Redesigning an antibody against a DUF493 protein

The target was a DUF493 domain-containing protein from Bacteroidota.

Target sequence: MGYTSSESDSFKSQQIEFPVSYVLKVILDTSSCSEAPESDIAEILKGLDLRFGKFTSKASNKNNFVSYSIPVTLQFAEQMQLMYERLKSLPGIKLAI

Starting antibody Fv, numbered sequentially along each chain: VH: QVQLQQPGTELVKPGASVKLSCKASGYTFTKYTMHWVKQRPGQGLEWIGHITTLFGKANYNEKFKRMATLTVDKSSSTAYMQLSSLTSEDSAVYYCARSDYDYSSAMIYWGQGTSVTVSS VL: EIQMTQTTSSLSASLGDRVTISCRASQDVSTMINWYQQKPDGTVKLLIYYATELESGVPSRFSGSGSGTDYSLTISNLEQEDIATYFCQQTFNLPDTFGGGTKLEIK

A model of the two together, with the target as the first chain:
């Protein structure tokens, strides 16, 4: 999980060494997401001065969900915390890891 | 029109420090990351580090971490790099460059570079 | 740290030629590859970002390709003004590393 772990959440956060690069996955419910979910995600990342790569996407078998994959680089813990907080507020958000 | 202004030359004695400036204009300074790049004569480009101008936080190439310090002055839209304990190996051109996240963090705008010469 | 390798350090070609400059990353960089041109006077200019996207104002004879660890810059119809050194750069992992450069000369 991108913002929690099965171990103590404080343990996970304290053990991440920055900078960290990985592929962020954002899963949205297609029935309740905005008309431009890629743009919504991009605006969150830009607003945090956060480096990211090209988005790729995959729809679920029944087209109920869409999963975006975004290469990101997180430079410090506050940046990571704010990113996940703002992603949680996206229309249709199901999961951000 | 985006511009990054750097002084053309700096002459420095061995063991001294120098603070290089990069004055930005033509854009919202706090919305973009500033990078610093070293190039010795006849050599390639080396990434020194960058600073997020919004947070004022820098990341460094480990090679330069002990001698380079990146700062910004938001009120003057100026980025600074201080280089300390200079040796002749530090004689180089030092560029500042602005990146944009929408462009794979590519350095779209470059200063003209400051030529630093370290000699007694 | 990700190493960027440009195995060809210098290259000579004739006007009108098509040349390809290669760049290999030590690991997958998810197309976060940029290409820069440095003229002999030291001026540096972005050519290509996201491995394939042409920067505004760059002539269409420049193109980028590749994925994973292998990337290329192609210059078609080589012109005199293309005398320069070409650098690749990855921005997937910090530190943002450059390739060693490929110096292009025209006969």
């Amino acid at each position: 999980m991108g913002y929690t772990s099965s171990e103590s959440d404080s343990f996970k956060s304290q053990q991440i060494e920055f900078p960290v690069s990985y592929v962020l996955k954002v899963i949205l419910d297609t029935s309740s997401c905005s008309e431009a979910p890629e743009s919504d995600i991009a605006e969150i990342l830009k607003g945090l001065d956060l480096r990211f790569g090209k988005f790729t996407s995959k729809a679920s078998n029944k087209n109920n969900f869409v999963s975006y994959s975004i290469p990101v680089t997180l430079q410090f813990a506050e940046q990571m915390q704010l990113m996940y907080e703002r992603l949680k507020s996206l229309p249709g958000i199901k999961l951000a890891i | 029109q985006v511009q990054l202004q750097q002084p053309g030359t700096e002459l420095v004695k061995p063991g001294a420090s120098v603070k290089l400036s990069c004055k930005a204009s033509g854009y919202t300074f706090t919305k973009y990351t500033m990078h610093w790049v070293k190039q010795r004569p006849g050599q390639g480009l080396e990434w020194i580090g960058h600073i997020t101008t919004l947070f004022g936080k820098a990341n460094y190439n480990e090679k330069f971490k002990r001698m380079a310090t990146l700062t910004v002055d938001k009120s003057s839209s100026t980025a600074y790099m201080q280089l300390s304990s200079l040796t002749s190996e530090d004689s180089a051109v030092y560029y500042c460059a602005r990146s944009d996240y929408d462009y794979s963090s590519a350095m779209i705008y470059w200063g003209q570079g400051t030529s630093v010469t370290v000699s007694s | 740290e990700i190493q960027m390798t440009q195995t060809t350090s210098s290259l000579s070609a004739s006007l009108g030629d098509r040349v390809t400059i290669s760049c290999r990353a030590s690991q997958d960089v998810s197309t976060m590859i940029n290409w820069y041109q440095q003229k002999p006077d030291g001026t540096v200019k972005l050519l290509i970002y996201y491995a394939t996207e042409l920067e505004s104002g760059v002539p269409s004879r420049f193109s980028g390709s590749g994925s994973g660890t292998d990337y290329s810059l192609t210059i078609s119809n080589l012109e005199q003004e293309d005398i320069a050194t070409y650098f690749c750069q990855q921005t997937f992992n910090l530190p943002d590393t450059f390739g060693g450069g490929t110096k292009l000369e025209i006969k």

Nothing here was measured: every structure and every effect on binding is a prediction.

The first variant, heavy-chain F55Y+S105V, was a poorer predicted binder than the starting design. F55, in CDR-H2, had rested against target L48 and F76, while S105, in CDR-H3, had hydrogen-bonded to target R51. The variant could not be placed reliably on the target. Valine lacks serine's hydroxyl, and tyrosine adds one beside a hydrophobic patch, so either could have been responsible. The starting design remained the working design.

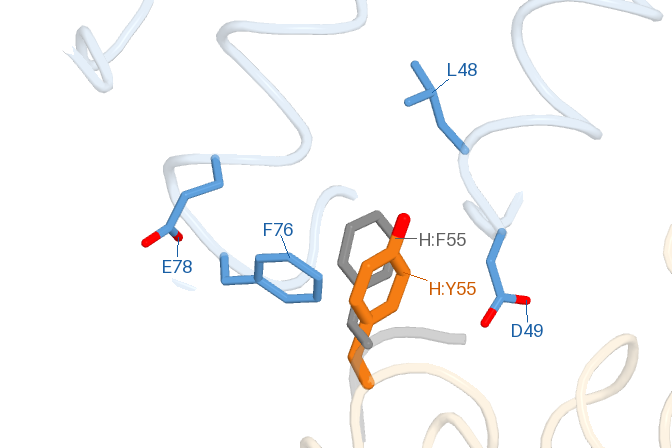
Heavy-chain F55Y near target L48, D49, F76 and E78, with the old side chain in gray, the new one in orange and target residues in blue. Throughout, dashed lines are the polar contacts of just the one model drawn; a bond that most other predictions lack is treated as absent in the text.

Light-chain L94H had a strongly negative predicted effect and was dropped. The leucine, in CDR-L3, had packed against target P19 and T73, and with histidine no dependable binding pose emerged. As this was the only substitution, it suggests that the spot suits a branched hydrocarbon much better than a flat, polar ring.

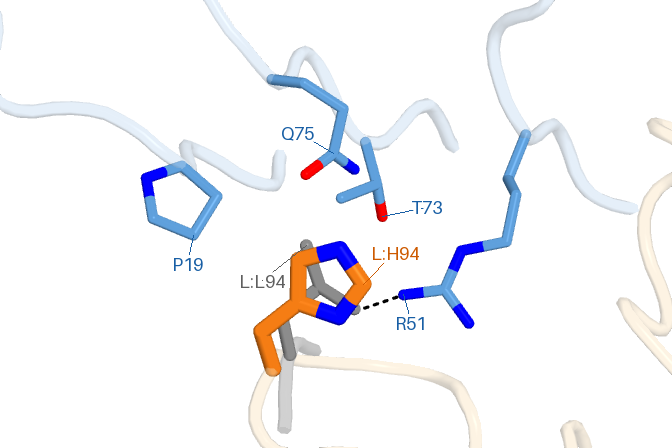
Light-chain L94H with target P19, R51, T73 and Q75.

Heavy-chain K57W+S105W also gave a poorer predicted binder, and the working design stayed as it was. K57, in CDR-H2, had lain against target F76, but the variant's position on the target was uncertain. Like valine, tryptophan at 105 removed the hydroxyl that bonded to target R51. Both results fit a need for a small polar residue there, though neither tested that position alone.

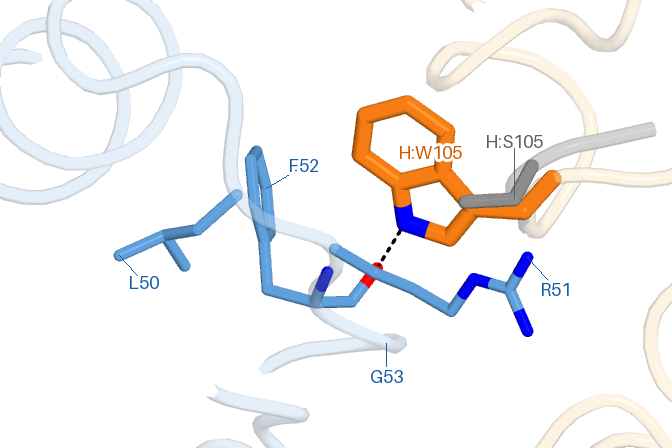
Heavy-chain S105W beside target L50, R51, F52 and G53.

Heavy-chain K57Q + light-chain L94R was a much poorer predicted binder and was discarded. These substitutions replaced the lysine on target F76 and the leucine on target P19 and T73, and the model found no convincing complex. The histidine result makes position 94 the likelier culprit. Arginine would also bring a positive charge near target R51.

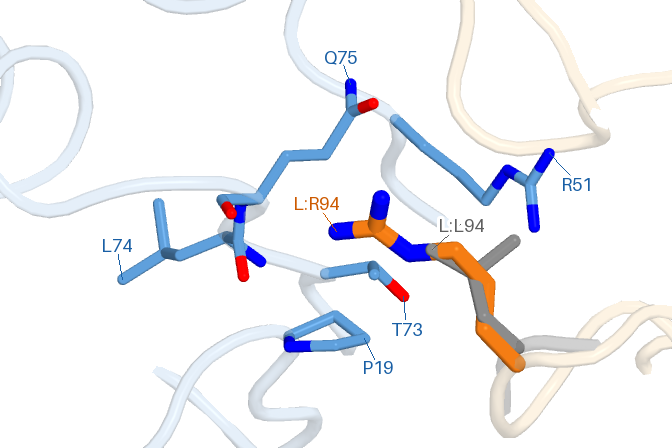
Light-chain L94R, laid onto the earlier design's pose, with target P19, R51, T73, L74 and Q75.

With heavy-chain D102Q, the predicted effect was neutral, so it was not adopted. The CDR-H3 aspartate had formed a salt bridge with target K46, which glutamine only grazed. Light-chain M32 also lost its contact with target F52. The salt bridge apparently added little, as often happens when water competes for both charges.

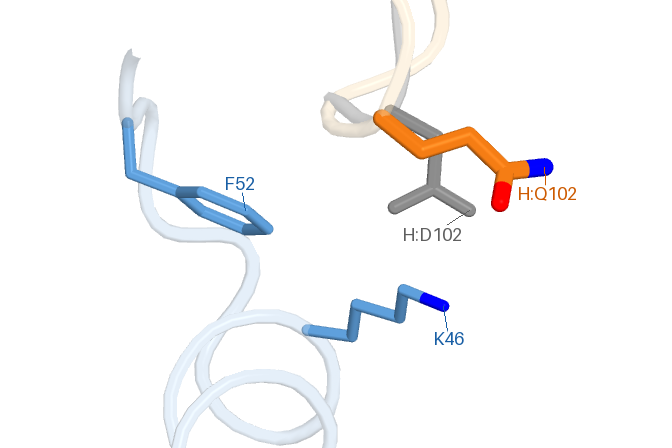
Heavy-chain D102Q next to target K46 and F52.

Heavy-chain D102L likewise left predicted binding about where it was and was not kept. Leucine traded the salt bridge for packing against target K46, whose long hydrocarbon stem can serve as a nonpolar surface. Acidic, neutral polar and hydrophobic side chains had now fared alike at this position.

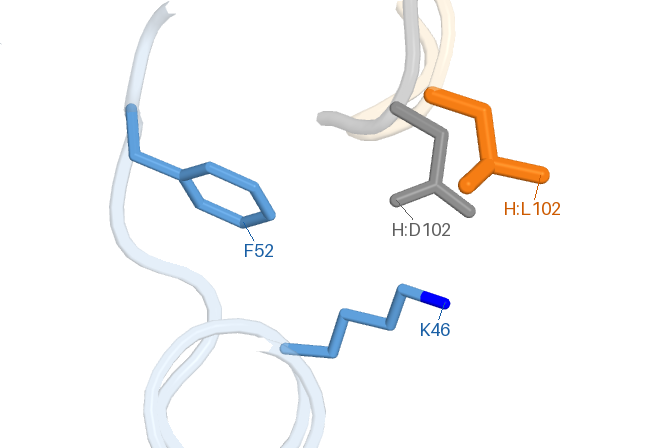
Heavy-chain D102L next to target K46 and F52.

Heavy-chain Y101F + light-chain F92N was neither a better nor a poorer predicted binder, and the working design stood. In CDR-H3, Y101 had packed against target K46, D49 and F52 and hydrogen-bonded to D49. Phenylalanine gave up that bond but extended the packing to target L50 and R51, while the heavy-chain T53 backbone picked up a bond to target D49.

In CDR-L3, F92 had covered target P71 and used its backbone to hydrogen-bond to target S21 and T73. Asparagine made no lasting contact, and light-chain N93 lost its bond to target S21. Heavy-chain gains may have offset light-chain losses.

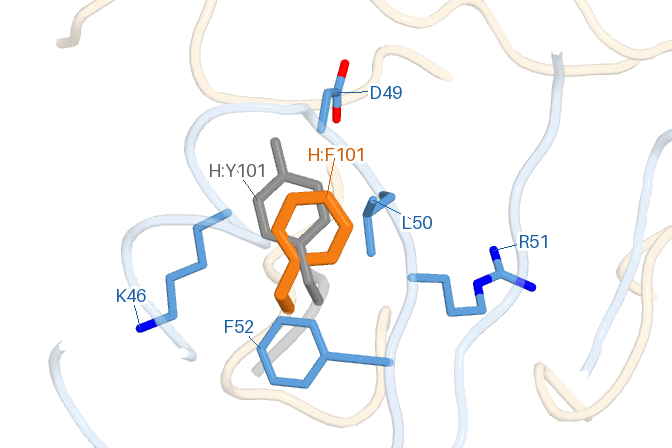
Heavy-chain Y101F among target K46, D49, L50, R51 and F52.

For heavy-chain F55W+D102A, the predicted effect was positive, and this became the working design. Tryptophan kept phenylalanine's contacts with target L48 and F76 and reached on to E78, Q79 and L82 in a target helix. It also hydrogen-bonded to the backbone of target L48, something its ring NH allows and phenylalanine's ring does not. A102 gave up the salt bridge and only brushed target F52. Since position 102 had seemed indifferent, tryptophan probably drove the gain, although it was not tested alone.

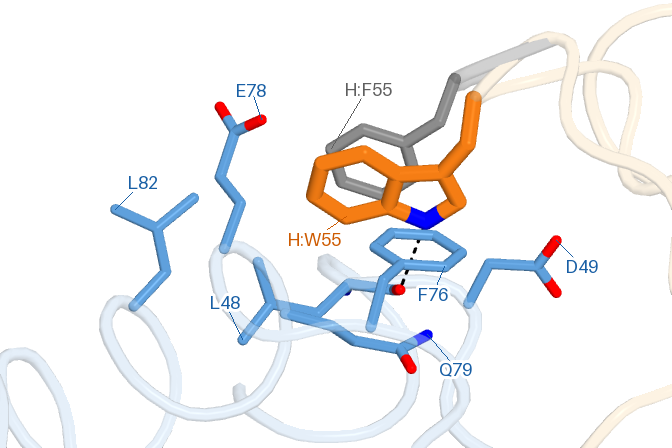
Heavy-chain F55W with target L48, D49, F76, E78, Q79 and L82.

Heavy-chain T52V + light-chain L94R had a large negative predicted effect and was set aside. T52, in CDR-H2, had made only faint contact with target D49 and Q75, and valine is about the same size. The variant had no trustworthy pose, as with the earlier replacements of light-chain L94. Losing that leucine's fit against target P19 and T73 again seems the simplest explanation.

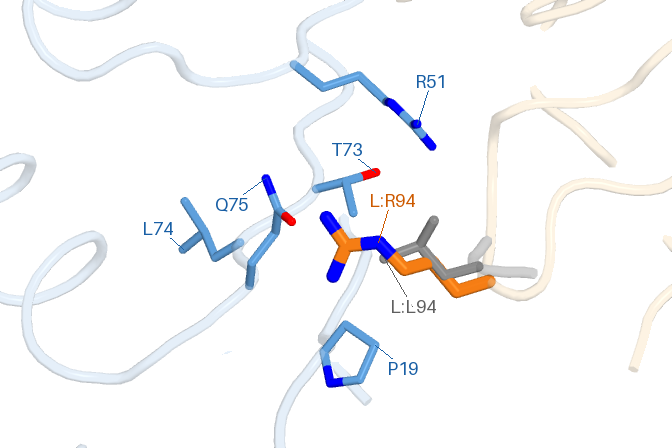
Light-chain L94R, overlaid on the earlier design's pose, with target P19, R51, T73, L74 and Q75.

The predicted effect of heavy-chain T33D+L54Y was negligible, and neither was carried forward. T33, in CDR-H1, had lightly touched target D49, whereas aspartate lightly touched target Q75. L54, in CDR-H2, had skimmed target G47, L48 and D49, and tyrosine skimmed only D49. Heavy-chain N59 gained a hydrogen bond to target Q75, but heavy-chain W55 slipped off target L48 and L82. The new side chains themselves found little to hold.

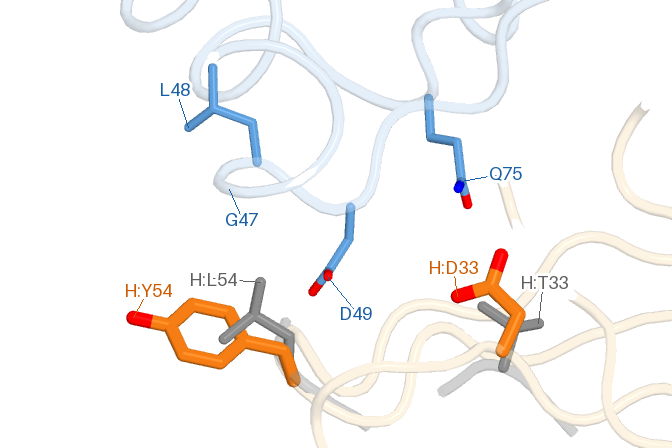
Heavy-chain L54Y and T33D with target G47, L48, D49 and Q75.

Heavy-chain Y101K + light-chain D96E was a far poorer predicted binder and went no further. Y101 had been packing against target K46 and F52, and D96, in CDR-L3, had formed a salt bridge with target R51. No reliable pose remained. Lysine may have been repelled by target K46, or the longer glutamate may have misplaced the charge that met R51; the pair cannot separate these possibilities.

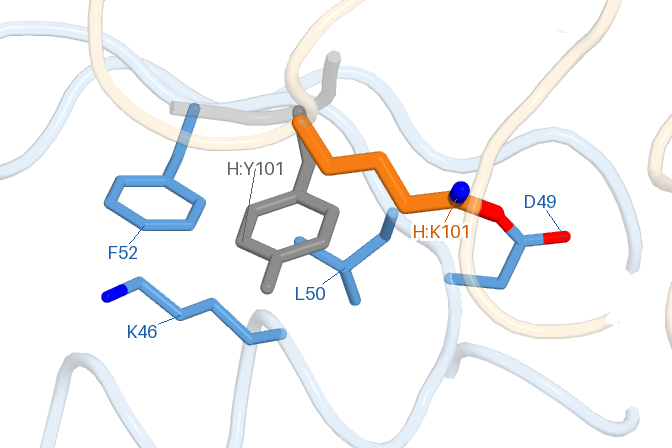
Heavy-chain Y101K with target K46, D49, L50 and F52.

Heavy-chain Y101W made no real difference to predicted binding and was not retained. Tryptophan packed against target K46 and F52, just as tyrosine had. Meanwhile, light-chain S30, M32 and T91 lost their packing against target P71, F52 and R51, respectively. The larger ring reached nothing new.

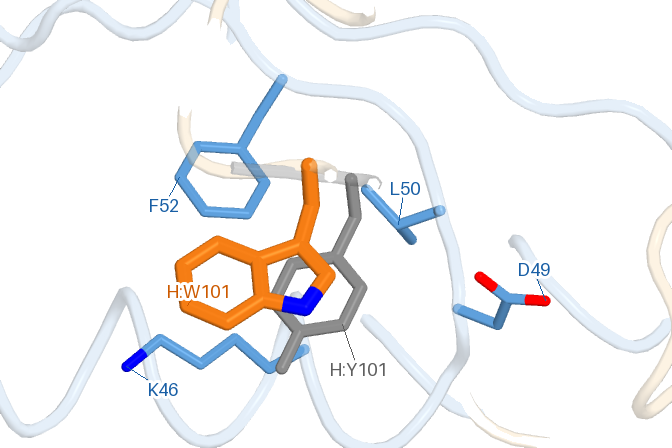
Heavy-chain Y101W with target K46, D49, L50 and F52.

Light-chain F92Q produced a poorer predicted binder, so phenylalanine stayed. F92 had packed against target S21 and P71 and made backbone hydrogen bonds to S21 and T73, but glutamine was left barely in reach of S21 and T73. Light-chain S30 and M32 lost packing too, although heavy-chain N59 gained a bond to target Q75. A side-chain swap had thus removed backbone bonds, suggesting that the ring helped seat the loop against the target's strands. The earlier asparagine had also lost those bonds, perhaps with compensation from its partner substitution.

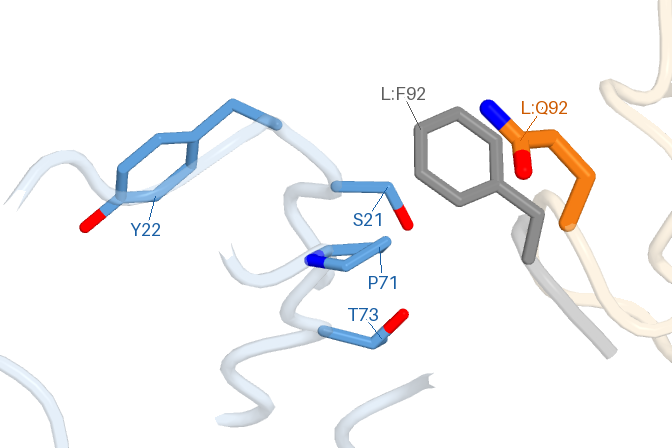
Light-chain F92Q facing target S21, Y22, P71 and T73.

Heavy-chain T52L+S104G was a better predicted binder and took over as the working design. Where threonine had scarcely reached target D49 and Q75, the longer leucine packed against both. In CDR-H3, S104 had only brushed target F52, and glycine brushed R51 and F52. Light-chain L94 gained contact with target Q75, while heavy-chain W55 lost target L82. Leucine may have filled a gap and glycine may have let its loop settle, but their shares of the gain are unknown.

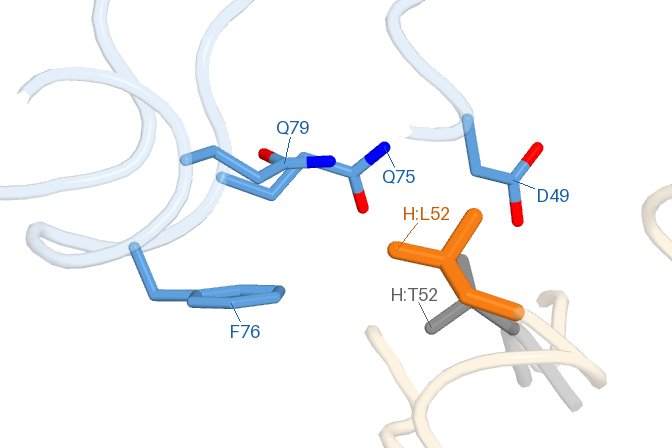
Heavy-chain T52L with target D49, Q75, F76 and Q79.

Heavy-chain Y101V had a strongly positive predicted effect and was carried into the working design. Tyrosine had lain against target K46 and F52, whereas valine packed against K46, D49, L50 and R51. New contacts appeared around it: heavy-chain L54 with target L48, heavy-chain A102 with target K46, and light-chain Y50 with target F52. A compact hydrophobic side chain probably nestled into this target loop and let its neighbors close in. That would also explain why exchanging one bulky ring for another had achieved little.

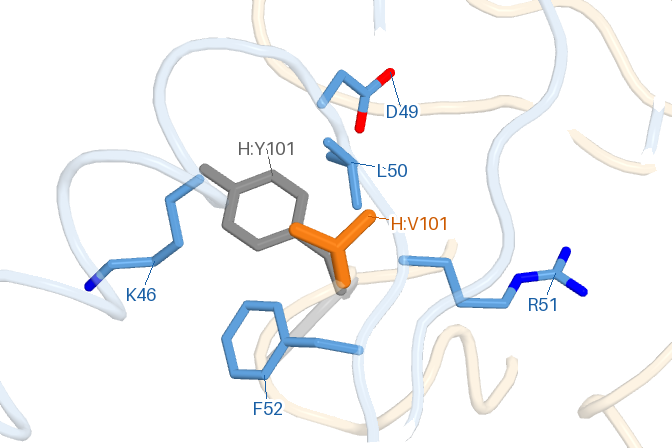
Heavy-chain Y101V among target K46, D49, L50, R51 and F52.

Light-chain F92L was a much poorer predicted binder and was rejected. Phenylalanine had been packing against target S21, Y22 and P71, with its backbone bonded to S21 and T73. Leucine kept only glancing contact with S21 and T73. Heavy-chain V101 and A102 gained contacts with target F52, but packing was lost at target K46, P71 and Q79. Hydrophobicity alone was evidently not enough, and the flat ring's shape seems to have mattered.

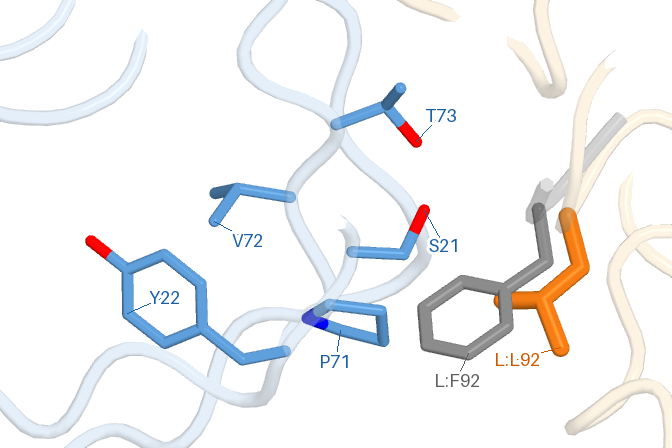
Light-chain F92L facing target S21, Y22, P71, V72 and T73.

Light-chain S30Y+A51G came out even in predicted binding, leaving the working design unchanged. In CDR-L1, tyrosine kept serine's contact with target P71 and added target V23. Position 51, in CDR-L2, had no persistent target contact as either alanine or glycine. Heavy-chain L54 lost its packing against target D49, and light-chain T91 against target R51, which may have cancelled any benefit.

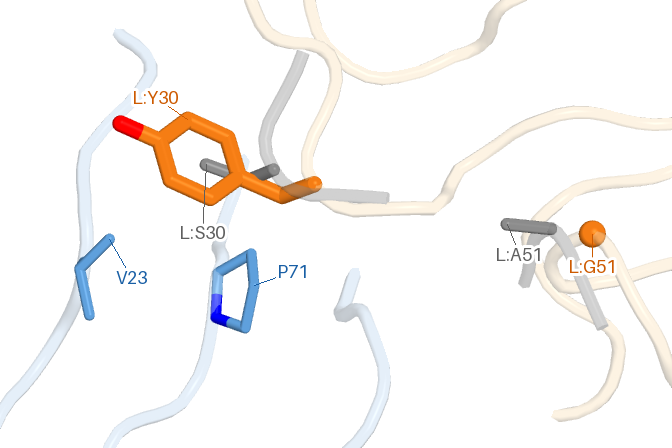
Light-chain S30Y and A51G, shown with target V23 and P71.

For heavy-chain V101I + light-chain Y50R, the predicted effect was negative, and the pair was not kept. Isoleucine retained valine's contacts and added target F52. In CDR-L2, arginine matched tyrosine's packing against target F52, G53 and K54 and its hydrogen bond to the F52 backbone. These contacts do not explain the decline. Elsewhere, however, heavy-chain S105 lost its bond to target R51, and heavy-chain L54 and A102 lost packing. Isoleucine's extra bulk may have nudged the loops, or arginine may have been unwelcome beside target K54.

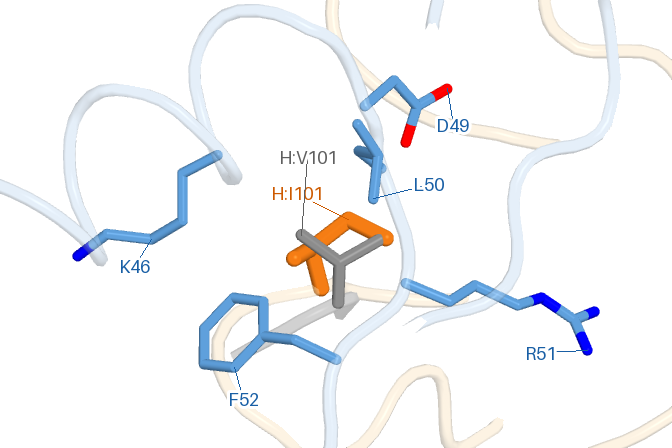
Heavy-chain V101I among target K46, D49, L50, R51 and F52.

The best design overall carried heavy-chain T52L+F55W+Y101V+D102A+S104G with the original light chain. It was a far better predicted binder than the starting design, with a confidently modelled interface.

Final sequence: VH: QVQLQQPGTELVKPGASVKLSCKASGYTFTKYTMHWVKQRPGQGLEWIGHILTLWGKANYNEKFKRMATLTVDKSSSTAYMQLSSLTSEDSAVYYCARSDVAYGSAMIYWGQGTSVTVSS VL: EIQMTQTTSSLSASLGDRVTISCRASQDVSTMINWYQQKPDGTVKLLIYYATELESGVPSRFSGSGSGTDYSLTISNLEQEDIATYFCQQTFNLPDTFGGGTKLEIK

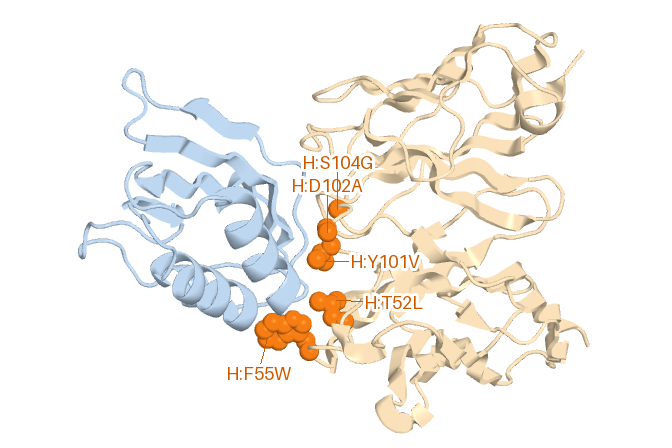
The whole final complex, with the target in pale blue, the antibody in pale orange and the side chains that differ from the start as orange spheres.

The predictions favor a close fit to the target's stretch from K46 to K54. The clearest gain came from valine at heavy-chain 101, which did much better than tyrosine. Nearby, the favored design had tryptophan at heavy-chain 55, spanning target L48, F76 and the adjoining helix, and leucine at heavy-chain 52 against target D49 and Q75. These arrived with heavy-chain A102 and G104, respectively. A salt bridge to target K46 appeared dispensable.

On the light chain, the predictions favor an aromatic ring at 92 against target S21, Y22 and P71, and leucine at 94 against target P19, T73 and Q75. They also support keeping heavy-chain S105 and light-chain D96 as partners for target R51, and light-chain Y50 along target F52 to K54, though these were only changed in pairs. The substitutions they argue against are histidine or arginine at light-chain 94, leucine or glutamine at light-chain 92 and, less certainly, new positive charges near target K46 or K54.